Scientist: A glutamate sits in the middle of an acidic helical stretch on our target, a DUF6318 domain-containing protein from Nocardioides, and a nanobody faces it. Residues are numbered sequentially along each chain, without antibody numbering.

The target is: MSLRTLGALTLTIALALSACTGDDPEPTFAPEPSASATTSPAAASPTPVAQSPEDAVRAWVEARNRALQNGDTSGVESLSSPSCSTCEDLVEPIEAVYGSGGRFQTPGWEIAGLEVQSETDTHANLTVGLTYAAGSTIPSEGASPVEYGAENHMATFRLRHGGGRWLVDFIGYLS

The starting nanobody is: EVQLVESGGGLVQAGGSLRLSCVASGIKSTLKVMAWYRQPPGNERDWVATIARKTTIYADSVKGRFTVSRDNAKNTLYLQMNSLEPEDTATYYCWDHRNRIWGQGTLVTVSS

Structure prediction before any mutation:
């Protein structure tokens, strides 16, 4: 089994930047599942308190997708360990496109499958099937869109638990 | 209070070089995404280059001639401009994307 650091895998930005980005590459409370509300709690909480490693991965992917839509990476950063350089490698290109006057036209990533490989009180490793949606990126103001097709990947997510929450600490590709 | 101050502009002959600096002060967090923009006389501000931690992006009109870099210890962004053309004449501004702050600009004039 070989593990690859996520280098420049944000296809849109990596393609736009010709970046073999070298490769690295805290929210503080537990999520509250609905207590039998007749109407769903309407809180789209941008600061999810993940009670499980699975929930932390889902929250992280959702926050990255939101960053693609609006350029605000603070949510996904708050779900990332400060030491997660592979998180930065996947997120910083989004800021770079927005900082250049560009934008994304893609839903981003979808989790196709998620399996906990190991979990302790402080660490977890998961294998995650990711589908990257097709779409386009306008890399800078006035630039022509860069188009891309859908892709499927298998990734490993490593998480750390501290201070009552799970944070993503490493993301790498298996394939 | 975040402030950006550009310097290094001036008059240069076509084919010449200049290096611009942008010094950031009052930064509350690490500079992450910084950019250079330019405003030619009588025109709108155009994007020139962006630098992130591992990534640089250039407008097609300057690619191969301009290089953006930074020195995090000095909180300084640089723009090395080589093979300057009269069309590069503009006021050059630095931009801090995270803080949404413009510098005051520095004028570059490229003569034939």
């Amino acid at each position: 089994m070989s593990l690859r650091t996520l280098g420049a895998l944000t296809l849109t930005i990596a393609l736009a930047l010709s970046a073999c980005t070298g490769d690295d590459p805290e929210p503080t409370f537990a999520p509250e599942p609905s207590a039998s509300a007749t109407t769903s709690p309407a809180a789209a909480s941008p600061t999810p308190v993940a009670q499980s490693p699975e929930d932390a991965v889902r929250a992280w992917v959702e926050a990255r997708n939101r960053a693609l839509q609006n350029g605000d990476t603070s949510g996904v950063e708050s779900l990332s360990s400060p030491s997660c350089s592979t998180c930065e490698d996947l997120v910083e290109p989004i800021e770079a496109v927005y900082g250049s006057g560009g934008r994304f036209q893609t839903p981003g990533w979808e989790i196709a499958g998620l399996e906990v490989q190991s979990e302790t009180d402080t660490h977890a490793n998961l294998t995650v099937g990711l589908t990257y949606a097709a779409g386009s990126t306008i890399p800078s103001e006035g630039a022509s869109p860069v188009e891309y097709g859908a892709e499927n990947h298998m990734a490993t997510f490593r998480l750390r638990h501290g201070g009552g929450r799970w944070l993503v600490d490493f993301i790498g590709y298996l394939s | 209070e975040v402030q950006l101050v550009e310097s290094g502009g001036g008059l240069v002959q076509a084919g010449g070089s200049l290096r611009l600096s942008c010094v950031a002060s009052g930064i509350k967090s690490t500079l992450k995404v910084m950019a250079w923009y330019r405003q030619p006389p009588g025109n709108e501000r155009d994007w020139v280059a962006t630098i992130a931690r591992k990534t640089t992006i250039y407008a097609d009109s300057v690619k191969g001639r301009f290089t953006v870099s930074r020195d995090n210890a000095k909180n300084t962004l640089y723009l090395q401009m080589n093979s300057l053309e009269p069309e590069d004449t503009a006021t050059y501004y630095c931009w801090d994307h995270r803080n949404r702050i413009w510098g005051q600009g520095t004028l570059v004039t490229v003569s034939s």

Colleague: That glutamate is the target's E92. Every structure and binding effect we discuss is computed, and none is measured. Each step modifies the working design, meaning the best nanobody so far.

Scientist: Take K32R with V33I, in CDR1. K32 forms a salt bridge with target E77, and V33 rests against target E95 and A96. Is it correct that this variant outperforms the starting design?

Colleague: No, it is predicted to underperform badly. No reliable binding pose emerges. Both side chains grow, so crowding is possible, but this step cannot separate their effects.

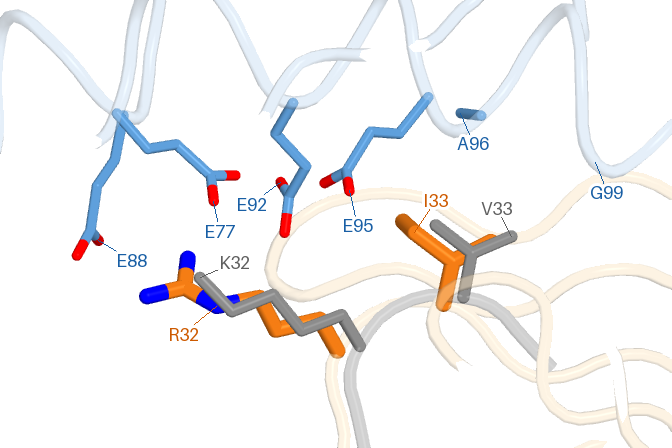
K32R and V33I near target E77, E95 and A96, with old side chains gray, new ones orange and target residues blue. Only one of the repeated predictions is pictured each time, with dashes for its possible hydrogen bonds; the text counts only contacts that most of the models share.

Scientist: In CDR3, R98 pairs with target E77 and E95. Would you classify R98N as affinity-enhancing, affinity-reducing or neutral?

Colleague: Affinity-reducing, by prediction. The pose becomes uncertain. Asparagine is shorter and uncharged, so it probably cannot replace a positive side chain reaching toward those glutamates.

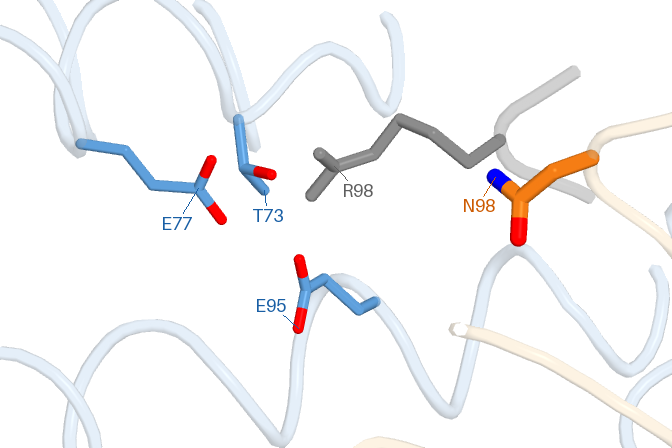
R98N with target T73, E77 and E95.

Scientist: A52, in CDR2, lies against target E92. If the working design acquires A52G, which way does binding move?

Colleague: Upward in the prediction, so A52G is carried forward. Glycine only grazes E92, and the contacts don't explain the gain. Removing the methyl group may let the loop settle more comfortably against the helix.

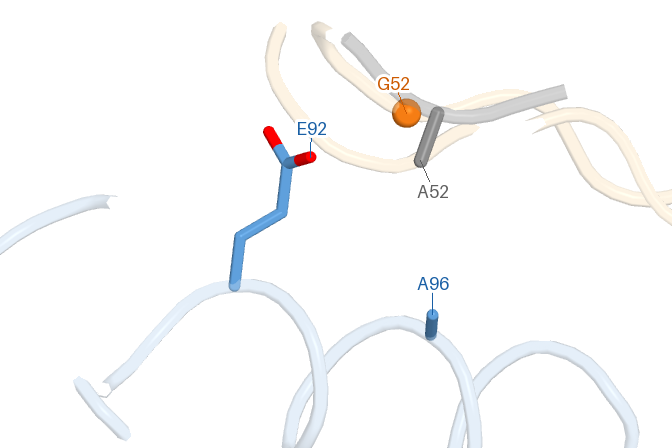
A52G with target E92 and A96.

Scientist: Also in CDR2, T55 now just brushes target E92, and I57 hardly reaches target S100. Do T55I and I57M give better affinity?

Colleague: Yes, better predicted affinity, and both join the working design. I55 nestles against target E92, P93 and A96, while M57 meets A96 and the loop residue P139. Proline and alanine offer nonpolar surface that these side chains plausibly cover better, though neither substitution can take the credit alone.

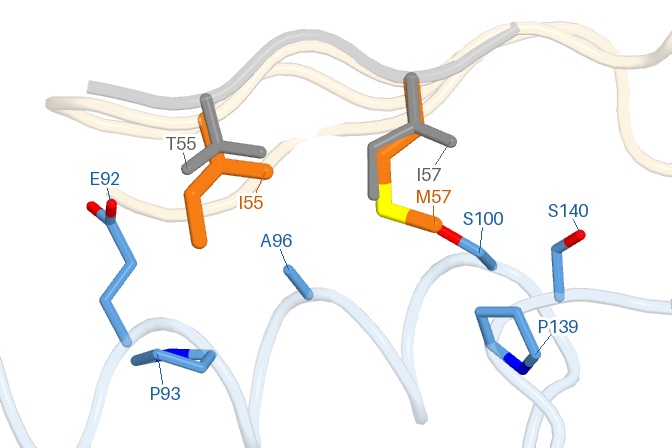
T55I and I57M with target E92, P93, A96, S100 and P139, the old binder laid onto the new pose.

Scientist: V33 sits against target E95 and A96. Is it correct that V33W outperforms the working design?

Colleague: No, predicted binding is far weaker. The model finds no convincing pose. Valine lies close against the helix, and a bulky indole ring probably has no room there.

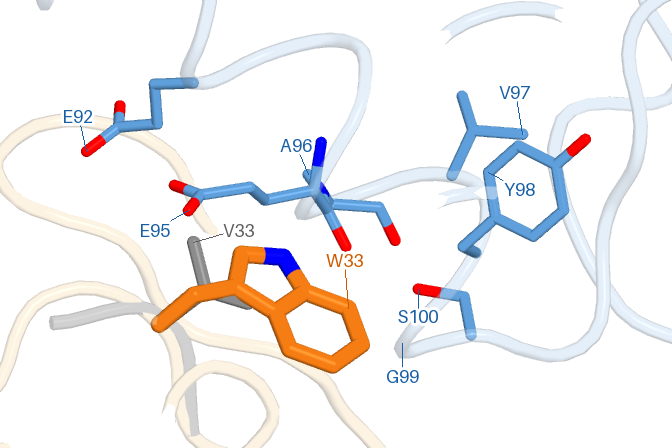
V33W laid onto the earlier design's pose, near target E92, E95, A96 and G99.

Scientist: T50, in CDR2, contacts target A96 and hydrogen-bonds to target S100. How would you classify T50I?

Colleague: Strongly affinity-reducing, as computed. The complex no longer has a dependable pose. Isoleucine keeps threonine's branching but is larger and lacks the hydroxyl, so it likely sacrifices both the fit and the bond to S100.

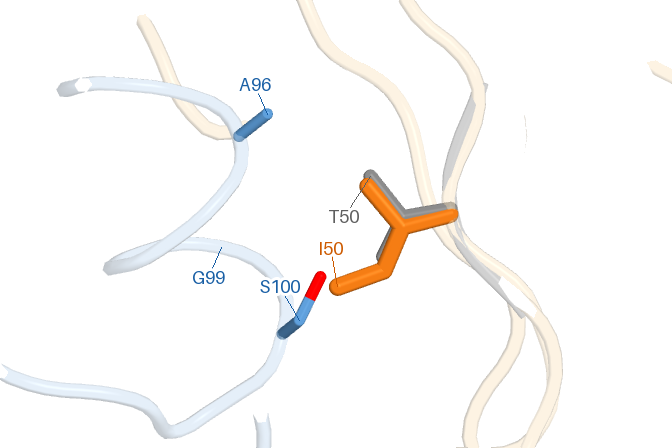
T50I laid onto the earlier design's pose, near target A96, G99 and S100.

Scientist: Suppose the working design acquires V33H and R53Y. V33 touches target E95 and A96. R53, in CDR2, forms salt bridges with target E88 and D89, and its backbone bonds to E92. Where does binding go?

Colleague: Sharply downward, the prediction says. No pose can be trusted. Tyrosine removes a positive charge from an acidic patch, and histidine puts a ring in valine's place. Either or both could be responsible.

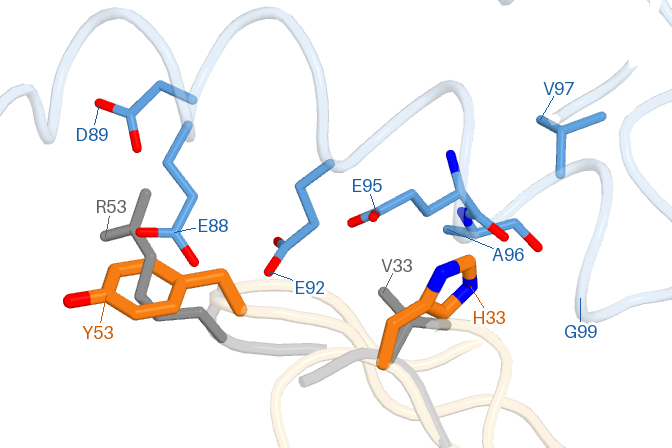
V33H and R53Y laid onto the earlier design's pose, near target E88, D89, E92, E95 and A96.

Scientist: Consider S29G, H97Q and R98K together. S29, in CDR1, has no lasting target contact. H97, in CDR3, lies along target E95, Y98 and G99 and bonds to the backbone of target G71. R98 bridges to target E77 and E95. Is affinity better?

Colleague: Yes, it is predicted to be better, and all three are kept. G29 still has no stable contact. Q97 retains the packing but bonds to the G99 backbone instead, and K98 keeps only the E77 bridge. The nanobody's R100 also gains a hydrogen bond to the backbone of target N70. CDR3 may be seated better while staying positive, but the individual contributions are unresolved.

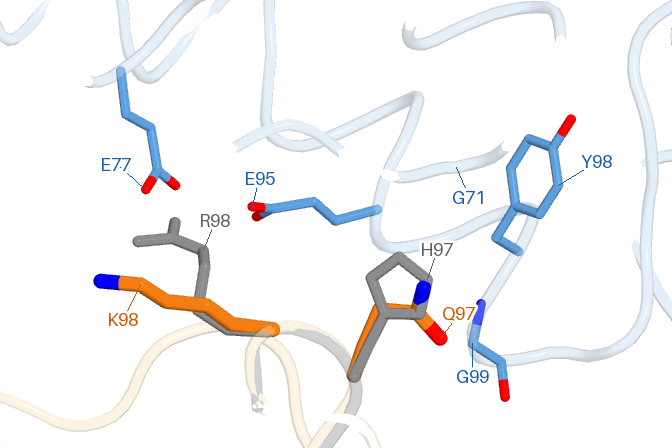
H97Q and R98K with target G71, E77, E95, Y98 and G99, the old binder laid onto the new pose.

Scientist: V33 now touches target E92, E95 and A96, T50 meets target A96 and S100, and R100 bonds to target N70. Is it correct that a variant with V33L, T50Y and R100T outperforms the working design?

Colleague: No, its predicted binding falls far short. There is no credible pose to inspect. Enlarging side chains next to the helix may cause crowding, and threonine is probably too short to reach N70.

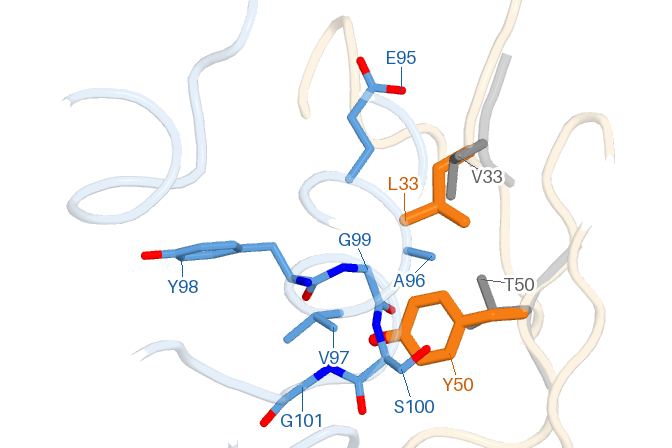
V33L and T50Y laid onto the earlier design's pose, near target E95, A96, G99 and S100.

Scientist: K54, in CDR2, forms a salt bridge with target D89 and a backbone bond to target E92. R100 holds the target's N70 backbone. How do you classify K54R with R100L?

Colleague: As strongly affinity-reducing in the model. R54 preserves lysine's contacts, but L100 loses steady contact with the target, and V33 comes off E92. Leucine's side chain cannot hydrogen-bond, making the lost N70 link a reasonable suspect, although K54R is not cleared.

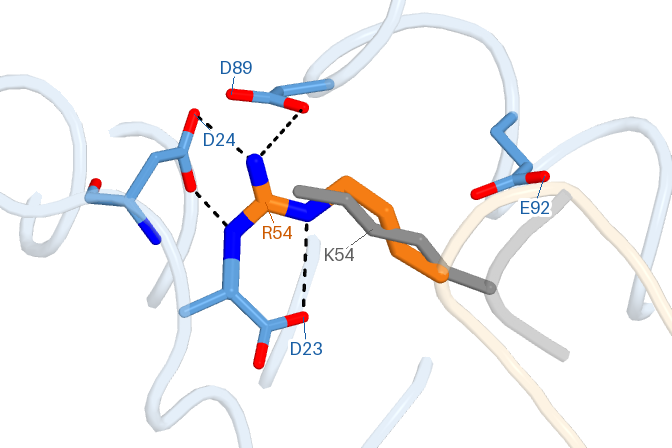
K54R with target D23, D24, D89 and E92.

Scientist: What if the working design acquires V33Y, Q97E and R100L? V33 lies on target E92, E95 and A96, Q97 packs along the helix and bonds to the target's G99 backbone, and R100 bonds to target N70.

Colleague: Binding is expected to move steeply downward. The pose is unresolved. Tyrosine adds bulk, leucine removes a hydrogen-bond donor, and glutamate both loses a donor and brings negative charge near target E95. Any of these might contribute.

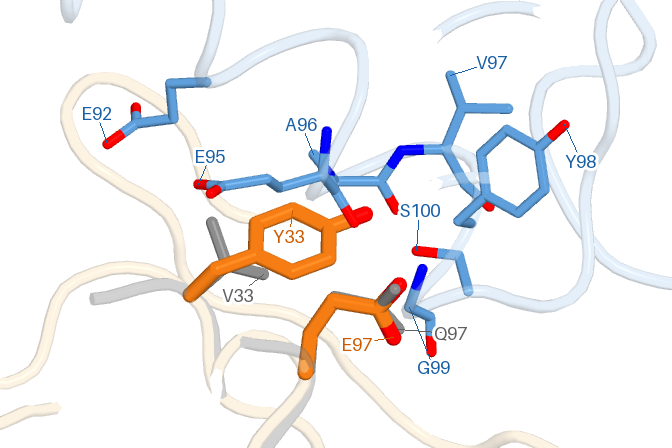
V33Y and Q97E laid onto the earlier design's pose, near target E92, E95, A96, Y98 and G99.

Scientist: At this point M57 rests on target P139. Does M57Y give better affinity?

Colleague: No, poorer predicted affinity. Y57 contacts target A96 instead of P139. A flexible methionine may reach that loop more readily than a rigid ring does.

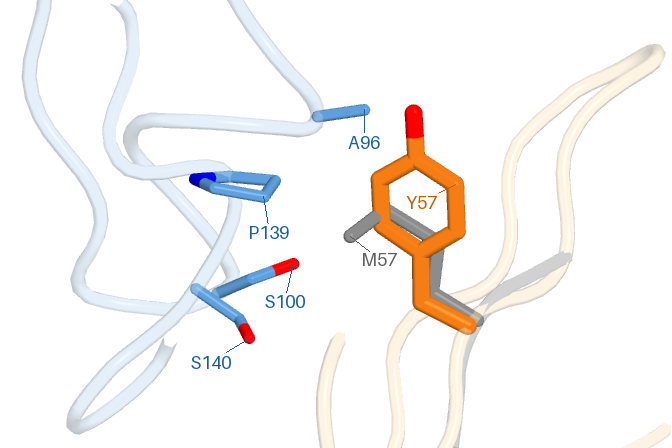
M57Y with target A96, S100, P139 and S140.

Scientist: Take T50Y alone, replacing the threonine that touches target A96 and bonds to target S100. Is it correct that this outperforms the working design?

Colleague: No, it underperforms by a wide margin in the prediction. Y50 spreads over target E95, A96 and G99 and bonds to the A96 backbone, but the S100 bond disappears. Elsewhere, R53 trades target D89 for E95, M57 gains A96, and Q97 bonds to the E95 backbone. V33 leaves E92, and framework Y37 loses its bond to the target's G101 backbone. The ring seems to shift the whole interface, and the new contacts apparently don't compensate.

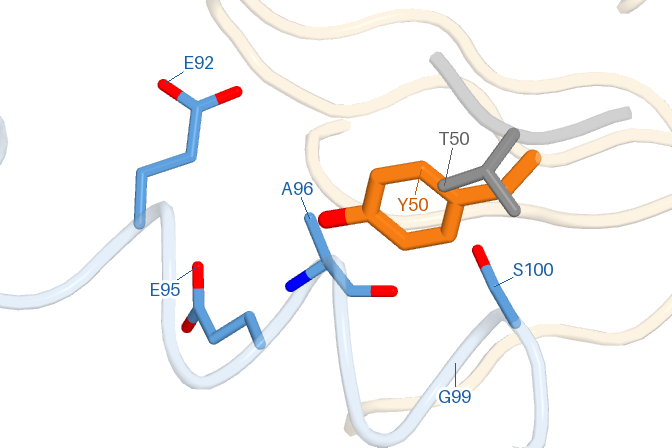
T50Y with target E92, E95, A96, G99 and S100.

Scientist: K32 pairs with target E77, and R100 bonds to target N70. How would you classify K32R with R100I?

Colleague: Affinity-reducing, as modelled. R32 reaches both E77 and E95, but I100 makes no lasting contact and M57 slips off target P139. Those losses may outweigh the added salt bridge. Since a pose survives with R32, V33I also looks the likelier cause of the uncertain pose in the opening step.

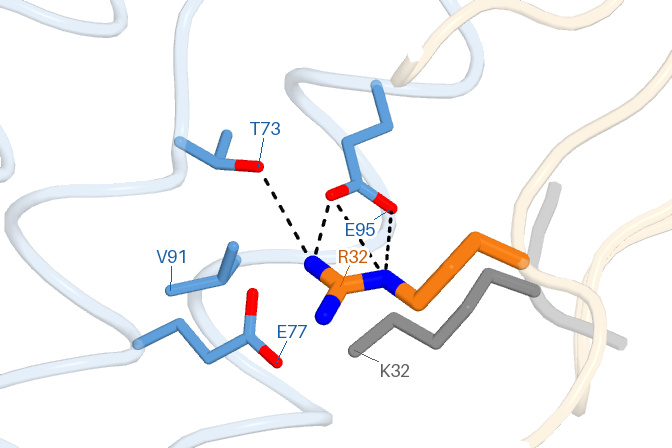
K32R with target T73, E77, V91 and E95.

Scientist: If the working design acquires K32G, replacing the lysine paired with target E77, which way does binding move?

Colleague: Probably nowhere; predicted binding stays about flat, and the working design keeps K32. Glycine has no steady target contact, so that salt bridge seems dispensable, perhaps because the nanobody's K98 also pairs with E77.

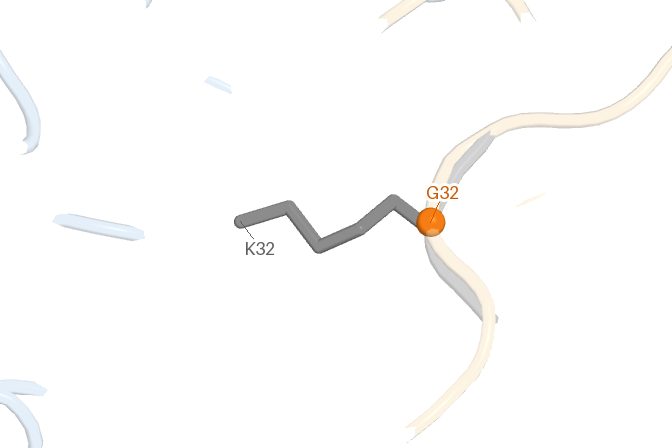
K32G, the old binder laid onto the new pose, with no target residue close enough to be drawn.

Scientist: Which design is best overall?

Colleague: The one carrying S29G, A52G, T55I, I57M, H97Q and R98K. It is predicted to bind far better than the start, with a confidently modelled interface.

Its sequence is: EVQLVESGGGLVQAGGSLRLSCVASGIKGTLKVMAWYRQPPGNERDWVATIGRKITMYADSVKGRFTVSRDNAKNTLYLQMNSLEPEDTATYYCWDQKNRIWGQGTLVTVSS

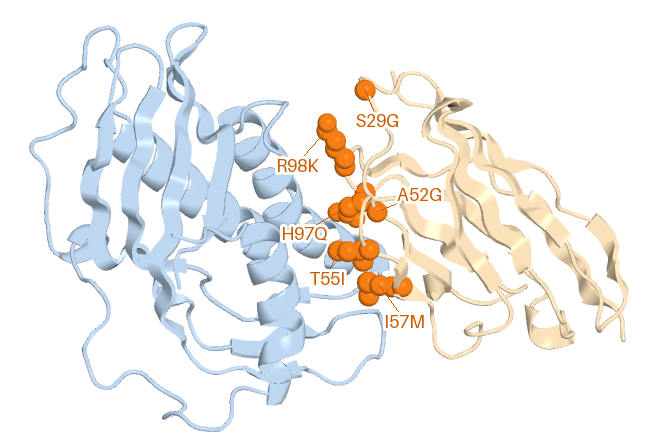
The whole final complex, target pale blue and binder pale orange, with side chains that differ from the start as orange spheres.

Scientist: So what does this target want from a binder?

Colleague: The predictions favor positive side chains facing its acidic patches: R53 and K54 at target E88 and D89, and K98 at target E77. They favor compact residues against the helix, namely V33, G52 and T50, whose hydroxyl can bond to target S100. The CDR2 backbone holds target E92, while nonpolar I55 and M57 cover the target's P93, A96 and P139.

Hydrogen bonds to the target's backbone complete the modelled interface: Q97 to G99, R100 to N70, and Y37 to G99 and G101. Framework W47 lies on target S100, S140 and E141, though neither it nor Y37 is varied here.

The predictions argue against larger side chains at nanobody positions 33 and 50, tyrosine at 57 and losing the charge at 98. Replacing R53 or R100, or making position 97 acidic, also looks risky, but that evidence comes only from combined substitutions.